# Editing a minibinder against a Striga pectinesterase inhibitor domain

A surface that mixes hydrophobic helices with polar, charged loops poses a chemical problem: a binder must cover the nonpolar patches while replacing the hydrogen bonds that the polar groups made with water. The site considered here, on a pectinesterase inhibitor domain-containing protein from Striga, is such a surface.

Target sequence: MAFSKTMAFLVALACLLSYSEAGRPIISQSGTSLVVQVCSNTTDAKYCKHALFSDSRAASADSVVLAYIANGLAYNKARENLGLIQTRINSWGNDMPNILAGFKACQESYTKAGQAMMEVLGNLDSETYCGFDQLAAMAENEIMACDNGFGQAPSPMAKENGDMLKLVNICSVVATLFSDSN

Starting 64-residue minibinder: MKKRKFKSPEERREYYRLAQKLSLEFTAKKKAEYEAENGEDDDDLEEFYEQVSPEFEEFLDELL

The predicted pose of the binder on its target:
Amino acid sequence: MAFSKTMAFLVALACLLSYSEAGRPIISQSGTSLVVQVCSNTTDAKYCKHALFSDSRAASADSVVLAYIANGLAYNKARENLGLIQTRINSWGNDMPNILAGFKACQESYTKAGQAMMEVLGNLDSETYCGFDQLAAMAENEIMACDNGFGQAPSPMAKENGDMLKLVNICSVVATLFSDSN
Amino acid sequence: MKKRKFKSPEERREYYRLAQKLSLEFTAKKKAEYEAENGEDDDDLEEFYEQVSPEFEEFLDELL
């Protein structure tokens, strides 16, 4: 049984346990003021503004479009980092087995984080506005597991994981714009 | 942005996946053009992004 099937089941169960109806956007605000409000609640407001405004839609986005932007950026970054991880695995050989094992663990972590972000995007597609908070938290935990799994500080992935965690934090804050995101 | 109605979640997926790809590429292109003309000073970034958004909306409306 793949971990991603268990993750999907747990999120689906959470949506069922929360209520019989899917959540809904609770903020009518939109545009630049919504972006500024979201970013002021993140761990790095400057990073957040640069990230969200890299999408031309951000200046006119409502909560739903902003969720698409944030989770899309996080998904894209997870895919980029997964590609880097694969390159590292292919390059290291068996000469440094602890570092190679760390990258293989990160490969699993980034696969699961990417799947969590894709599930948010899928829920947005079906107008099922619940589980976003839990999915972002699951992604955060996977990235932290990757970072901690090397057994050294800074980890070989410290920069990439730091940026990924900032994106996932944006996703967490955006999740609070919906009624089921406690 | 123009409000859209979708026949299915699949149609909505196709639209938003394409829209994000295009909007990221559009901003990157406009930023590169702006920096080639004006240098890499970041002082006016918010104003720049606000100017780009209506241009992108027109582009997207033409594409559907």

All structures and effects on binding were computed, not measured.

In the starting model, the binder's first helix ran from the target's 124–129 segment, past its Y68 and L73, to its 53–57 stretch, where the binder's second helix also made contact. Each mutant was compared with the parent sequence, meaning the best design so far, and its edits were kept only if it improved on that parent. Residues belong to the binder unless assigned to the target.

## Y15F

Introduced into the binder, Y15F gave a severely compromised predicted affinity. Y15, in the first helix, had no stable contact with the target, yet without its hydroxyl the binder could not be placed reliably. The contacts did not explain this.

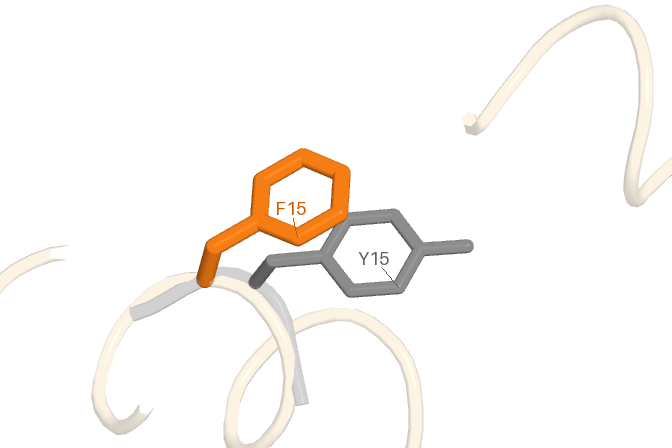
Y15F laid onto the parent's pose, with the old side chain gray and the new one orange; target residues, blue in these close-ups, are too distant to be drawn. In every panel, a dashed line is a polar contact in that particular model; the text follows the consensus of the predictions, so the two can differ.

## K21V

Predicted engagement of the target by the K21V mutant intensified. Neither lysine nor valine at this first-helix position held a contact with the target, but the backbone of T27 gained a hydrogen bond to target S56. Any benefit was presumably indirect. K21V entered the parent sequence.

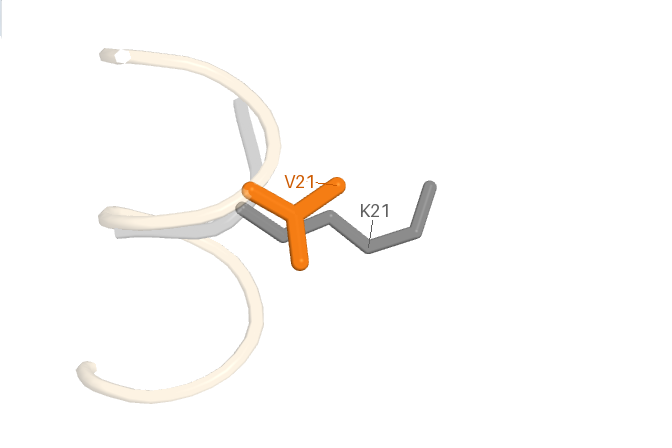
K21V, with no target residue near enough to be drawn.

## T27I and E46R

With T27I and E46R, modelled binding came out far weaker than for the parent sequence. T27 had hydrogen-bonded to target S56 and the backbone of target S54 and S56, while E46, in the second helix, only grazed target T32, V36 and K49. The mutant had no dependable pose. Isoleucine lacks threonine's hydroxyl, and arginine reverses the charge near a target lysine, so either edit could have been responsible.

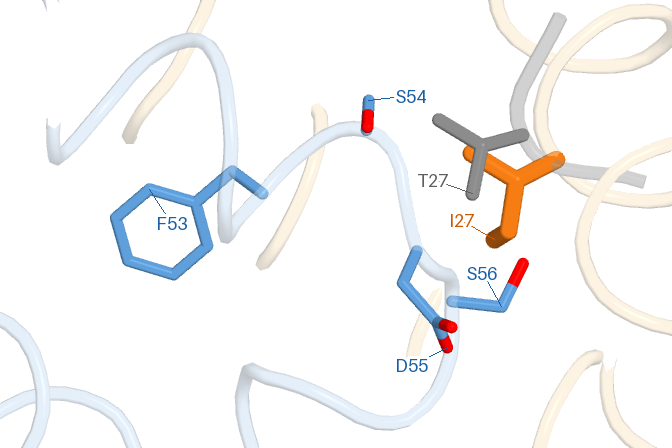
T27I laid onto the parent's pose, beside target F53, S54, D55 and S56.

## K31I

Following K31I, the target was predicted to be bound less well than by the parent sequence. K31, in the first helix, had brushed target H50, whereas isoleucine made no lasting contact. A flexible, charged residue may suit this rim better, though so faint a contact is thin evidence.

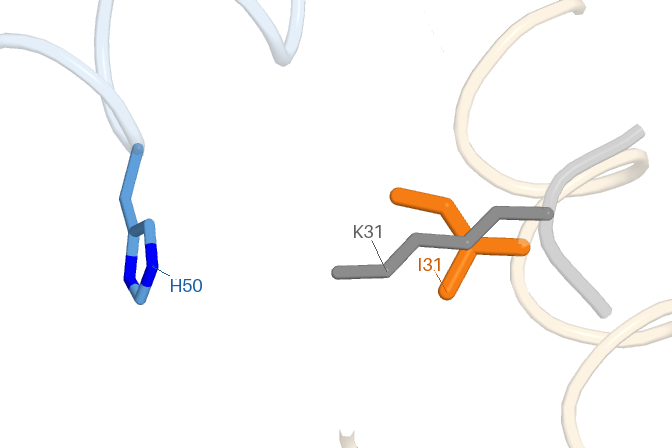
K31I near target H50.

## R13V and E57A

Introduced together, R13V and E57A sharply reduced the computed affinity. R13 had formed a salt bridge with target D125, and E57, in the second helix, a hydrogen bond with target S60. Neither valine nor alanine can make such bonds, and no reliable pose emerged. The two losses could not be weighed separately.

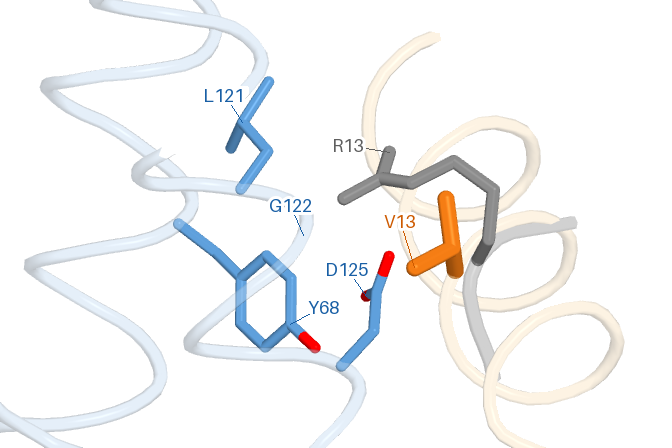
R13V laid onto the parent's pose, near target Y68, L121, G122 and D125.

## P54E

Modelled engagement of the target by the P54E mutant strengthened. Neither residue had a persistent target contact, but nearby V52 now packed against target S56. Proline cannot donate a backbone hydrogen bond, so replacing it may have let the second helix settle better against the target's loop. P54E joined K21V in the parent sequence.

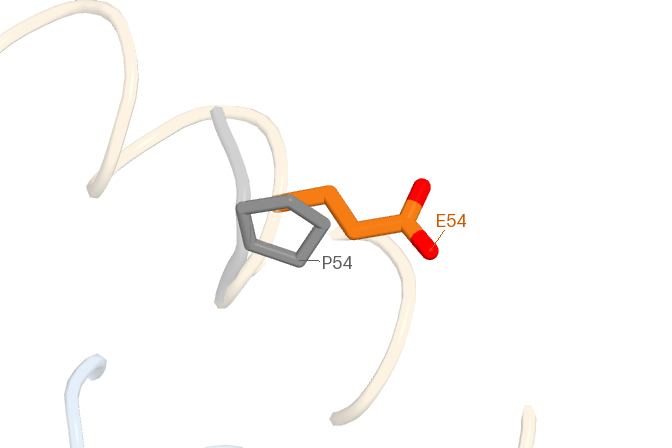
P54E, with no target residue within drawing range.

## L24Y

With L24Y, predicted binding came out much weaker than for the parent sequence. L24, in the first helix, had nestled against target S54, D55 and L73. Tyrosine kept only the contact with target S54, and Q20 lost its hydrogen bond to target D55. The rigid ring was probably too bulky for the space leucine filled.

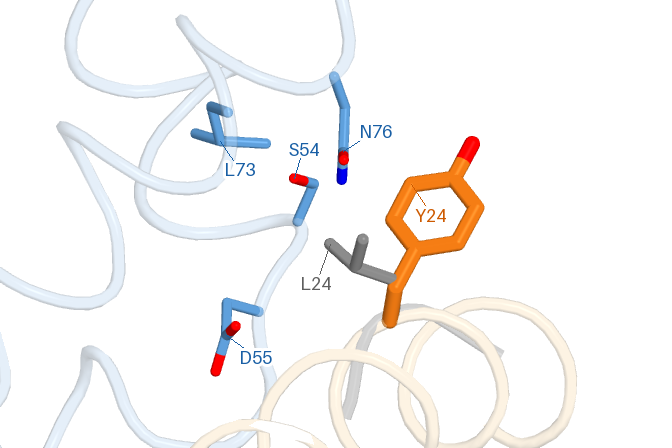
L24Y among target S54, D55, L73 and N76.

## Y16H and L24I

Following Y16H and L24I, the target was expected to be bound about as well as by the parent sequence. Histidine lay against target Y68 as tyrosine had, while isoleucine reached leucine's partners only lightly. R12 lost its hydrogen bonds to target Y129 and the backbone of target L124. Keeping a ring at 16 and an aliphatic group at 24 seemed tolerable, but the pair was not retained.

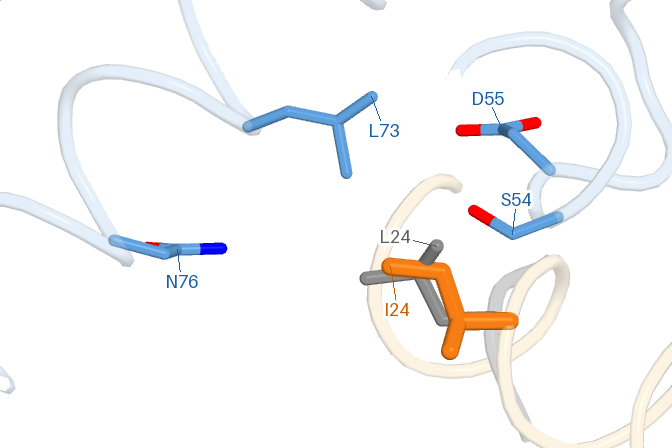
L24I beside target S54, D55, L73 and N76.

## Y15F and S23G

Introduced into the binder, Y15F and S23G gave an improved predicted affinity. F15, like Y15, stayed out of steady contact. S23, in the first helix, had hydrogen-bonded to target D55 and R57; glycine gave up those bonds but kept the backbone bonds to target S56. Elsewhere, M1 gained packing against target V65, R17 replaced R13 in the salt bridge with target D125, and Q20 lost its bond to target D55.

Glycine may have eased the fit against the loop. However, S23G was never tested alone, and Y15F had fared badly alone in a different parent, so neither can take the credit. Both were carried forward.

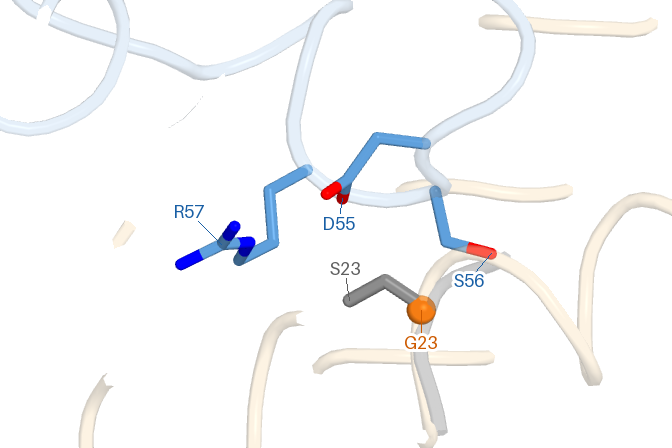
S23G facing target D55, S56 and R57.

## Q20N

Computed engagement of the target by the Q20N mutant waned drastically. From the first helix, Q20 had hydrogen-bonded to the backbone of target I69 and rested on target G72. The mutant could not be positioned with confidence. Asparagine offers the same amide on a chain one methylene shorter, suggesting that reach mattered.

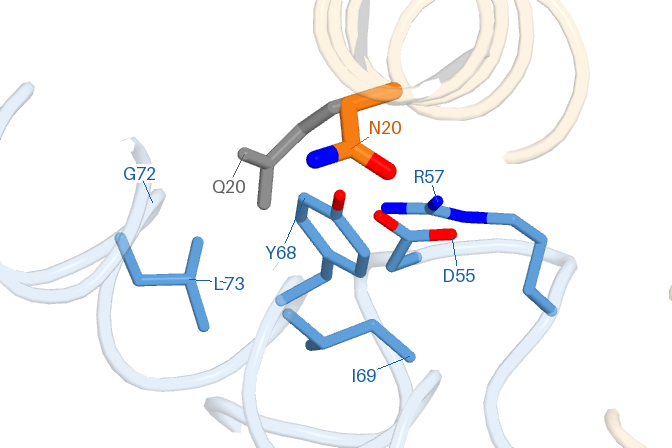
Q20N laid onto the parent's pose, near target Y68, I69, G72 and L73.

## F56I

With F56I, modelled binding came out weaker than for the parent sequence. F56, in the second helix, had covered target S56 and R57; isoleucine met target S54 and S56 instead. The binder shifted, gaining salt bridges from R12 and R13 to target D125 but losing contacts at M1 and P9. A flat aromatic face probably suited the target's arginine better than a branched chain did.

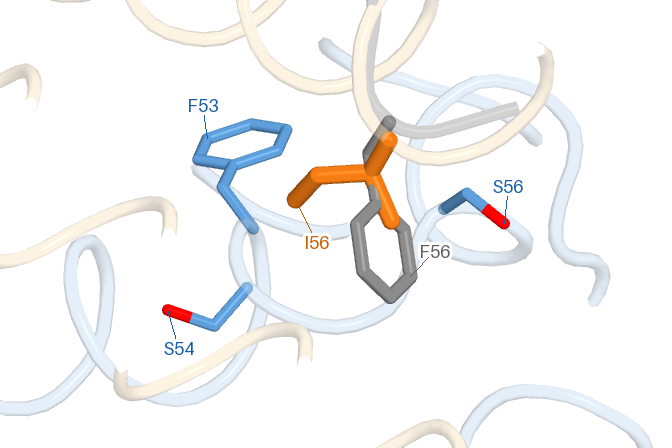
F56I with target F53, S54 and S56, the old binder laid onto the new pose.

## L24N

Following L24N, the target was predicted to be bound far worse than by the parent sequence. Asparagine hydrogen-bonded to target S54 but gave up leucine's packing, including that against target L73, and the binder shifted. With the tyrosine and isoleucine mutants, this suggested a position needing both moderate size and hydrophobicity.

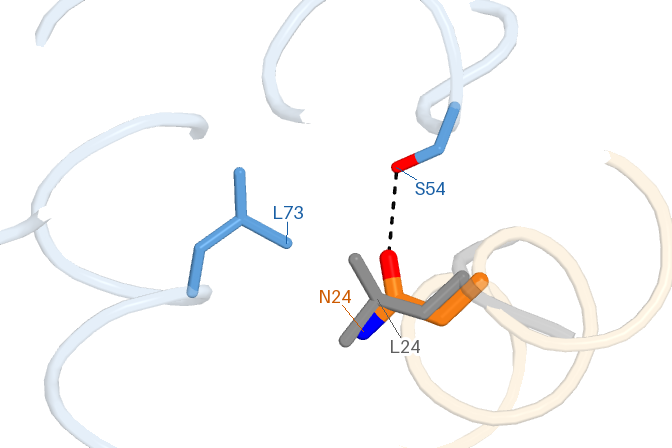
L24N with target S54 and L73, the old binder laid onto the new pose.

## G23Y

Introduced into the binder, G23Y left the expected affinity greatly compromised. G23 had lain close enough to target S56 for their backbones to hydrogen-bond. Tyrosine yielded no trustworthy pose, most likely because its ring found no room between helix and loop.

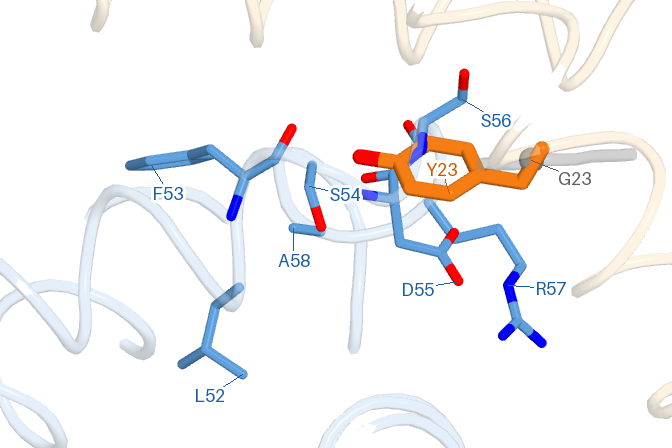
G23Y laid onto the parent's pose, against target residues L52 through A58.

## P9T

Predicted engagement of the target by the P9T mutant persisted essentially unchanged. P9, early in the first helix, had rested on target S126. Threonine touched target D125 as well, while R12 lost its hydrogen bond to target Y68. This edge of the site apparently accepted another compact residue, but the parent sequence was kept.

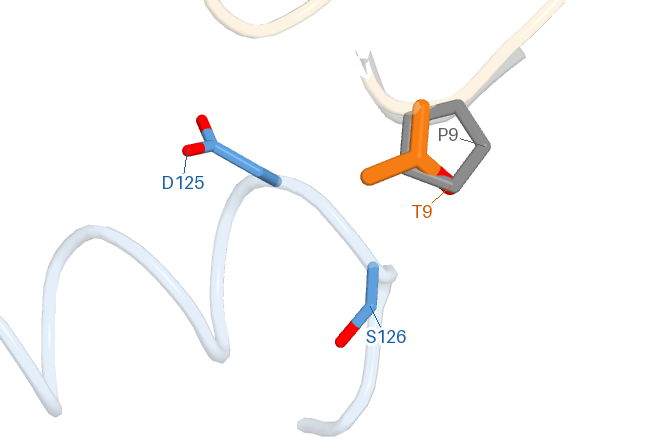
P9T beside target D125 and S126.

## R12Q and F56L

With R12Q and F56L, computed binding came out far weaker than for the parent sequence. R12 had hydrogen-bonded to target Y68, Y129 and the backbone of target L124, and packed against target D125 and E127. Glutamine, shorter and neutral, held none of these in the different pose that resulted. Leucine, like isoleucine before it, traded target R57 for target S54. Both edits may have contributed.

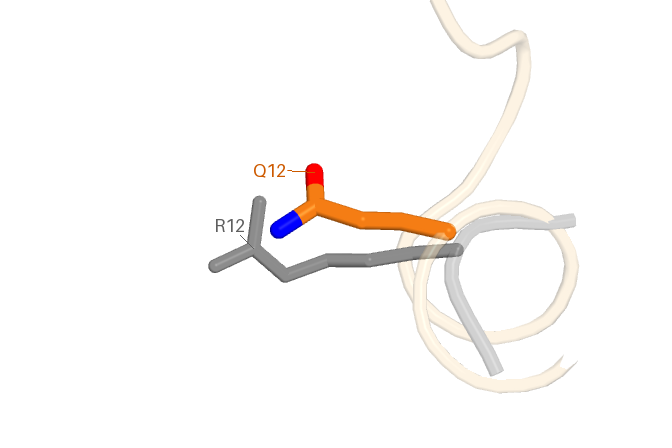
R12Q, the old binder laid onto the new pose, with no target residue close enough to be drawn.

## G23I

Following G23I, the target was predicted to be bound much less well than by the parent sequence. Glycine's close backbone pairing with target S56 gave way to an uncertain pose. Since serine and glycine had fitted here, whereas tyrosine and isoleucine had not, size was the likely limit.

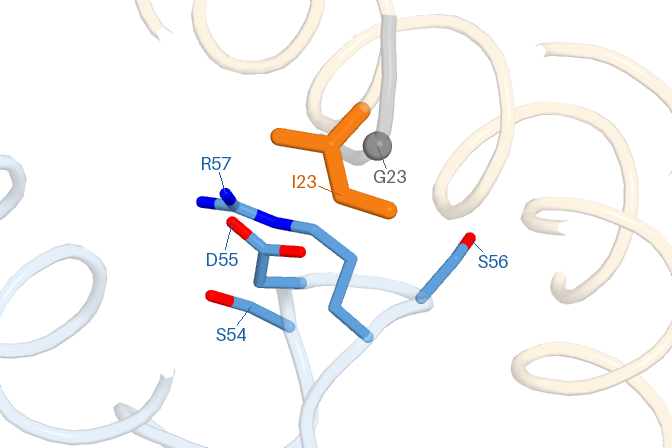
G23I laid onto the parent's pose, against target S54, D55, S56 and R57.

## P9Y and S53H

Introduced together, P9Y and S53H lowered the modelled affinity steeply. Tyrosine packed against target D125 and S126. In the second helix, histidine kept serine's hydrogen bonds to target S60 and the backbone of target S56, and added packing against target S60. M1 lost its backbone bond to target S60, and R12 its bond to target Y68, although P9T had tolerated the latter loss. Extra bulk at either position may have disturbed the fit, but the contacts did not settle it.

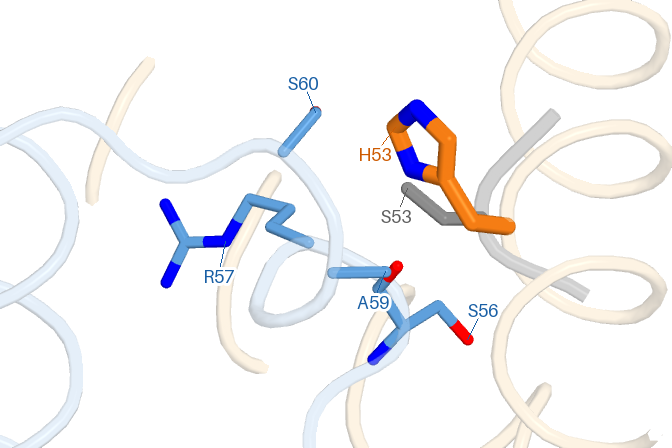
S53H among target S56, R57, A59 and S60.

## The resulting design

The best design carried Y15F, K21V, S23G and P54E. It was predicted to bind far better than the starting design, with a confidently modelled interface.

Final sequence: MKKRKFKSPEERREFYRLAQVLGLEFTAKKKAEYEAENGEDDDDLEEFYEQVSEEFEEFLDELL

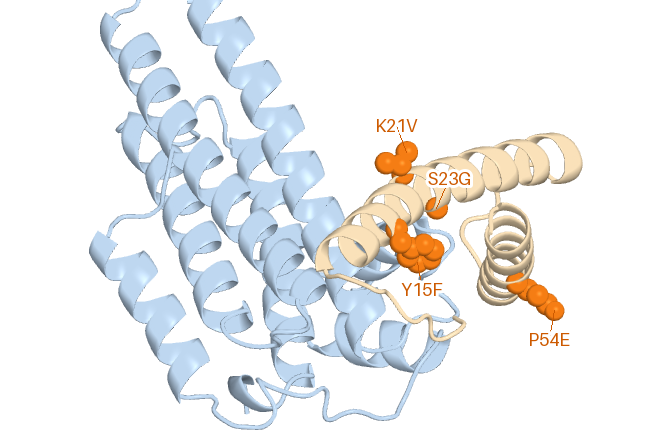
The final complex, with the target pale blue, the binder pale orange and side chains that differ from the start as orange spheres.

## What this target wants from a binder

The predictions favored a close fit around the target's 54–57 stretch: a very small residue at binder position 23, a medium aliphatic side chain at 24 against target L73, and an aromatic ring at 56 over target S56 and R57. At 20, they favored glutamine, long enough to reach the backbone of target I69.

The preferred models also kept arginines at 12, 13 and 17 around target D125, a ring at 16 against target Y68, and small hydroxyl-bearing residues at 27 and 53 beside target S56. These positions were edited only in pairs or not at all, so their requirements are less certain. Valine at 21 and glutamate at 54 helped in the models without steady target contacts of their own.

The predictions argued against bulk at 23, tyrosine or asparagine at 24, a shorter amide at 20, and isoleucine at 31 or 56.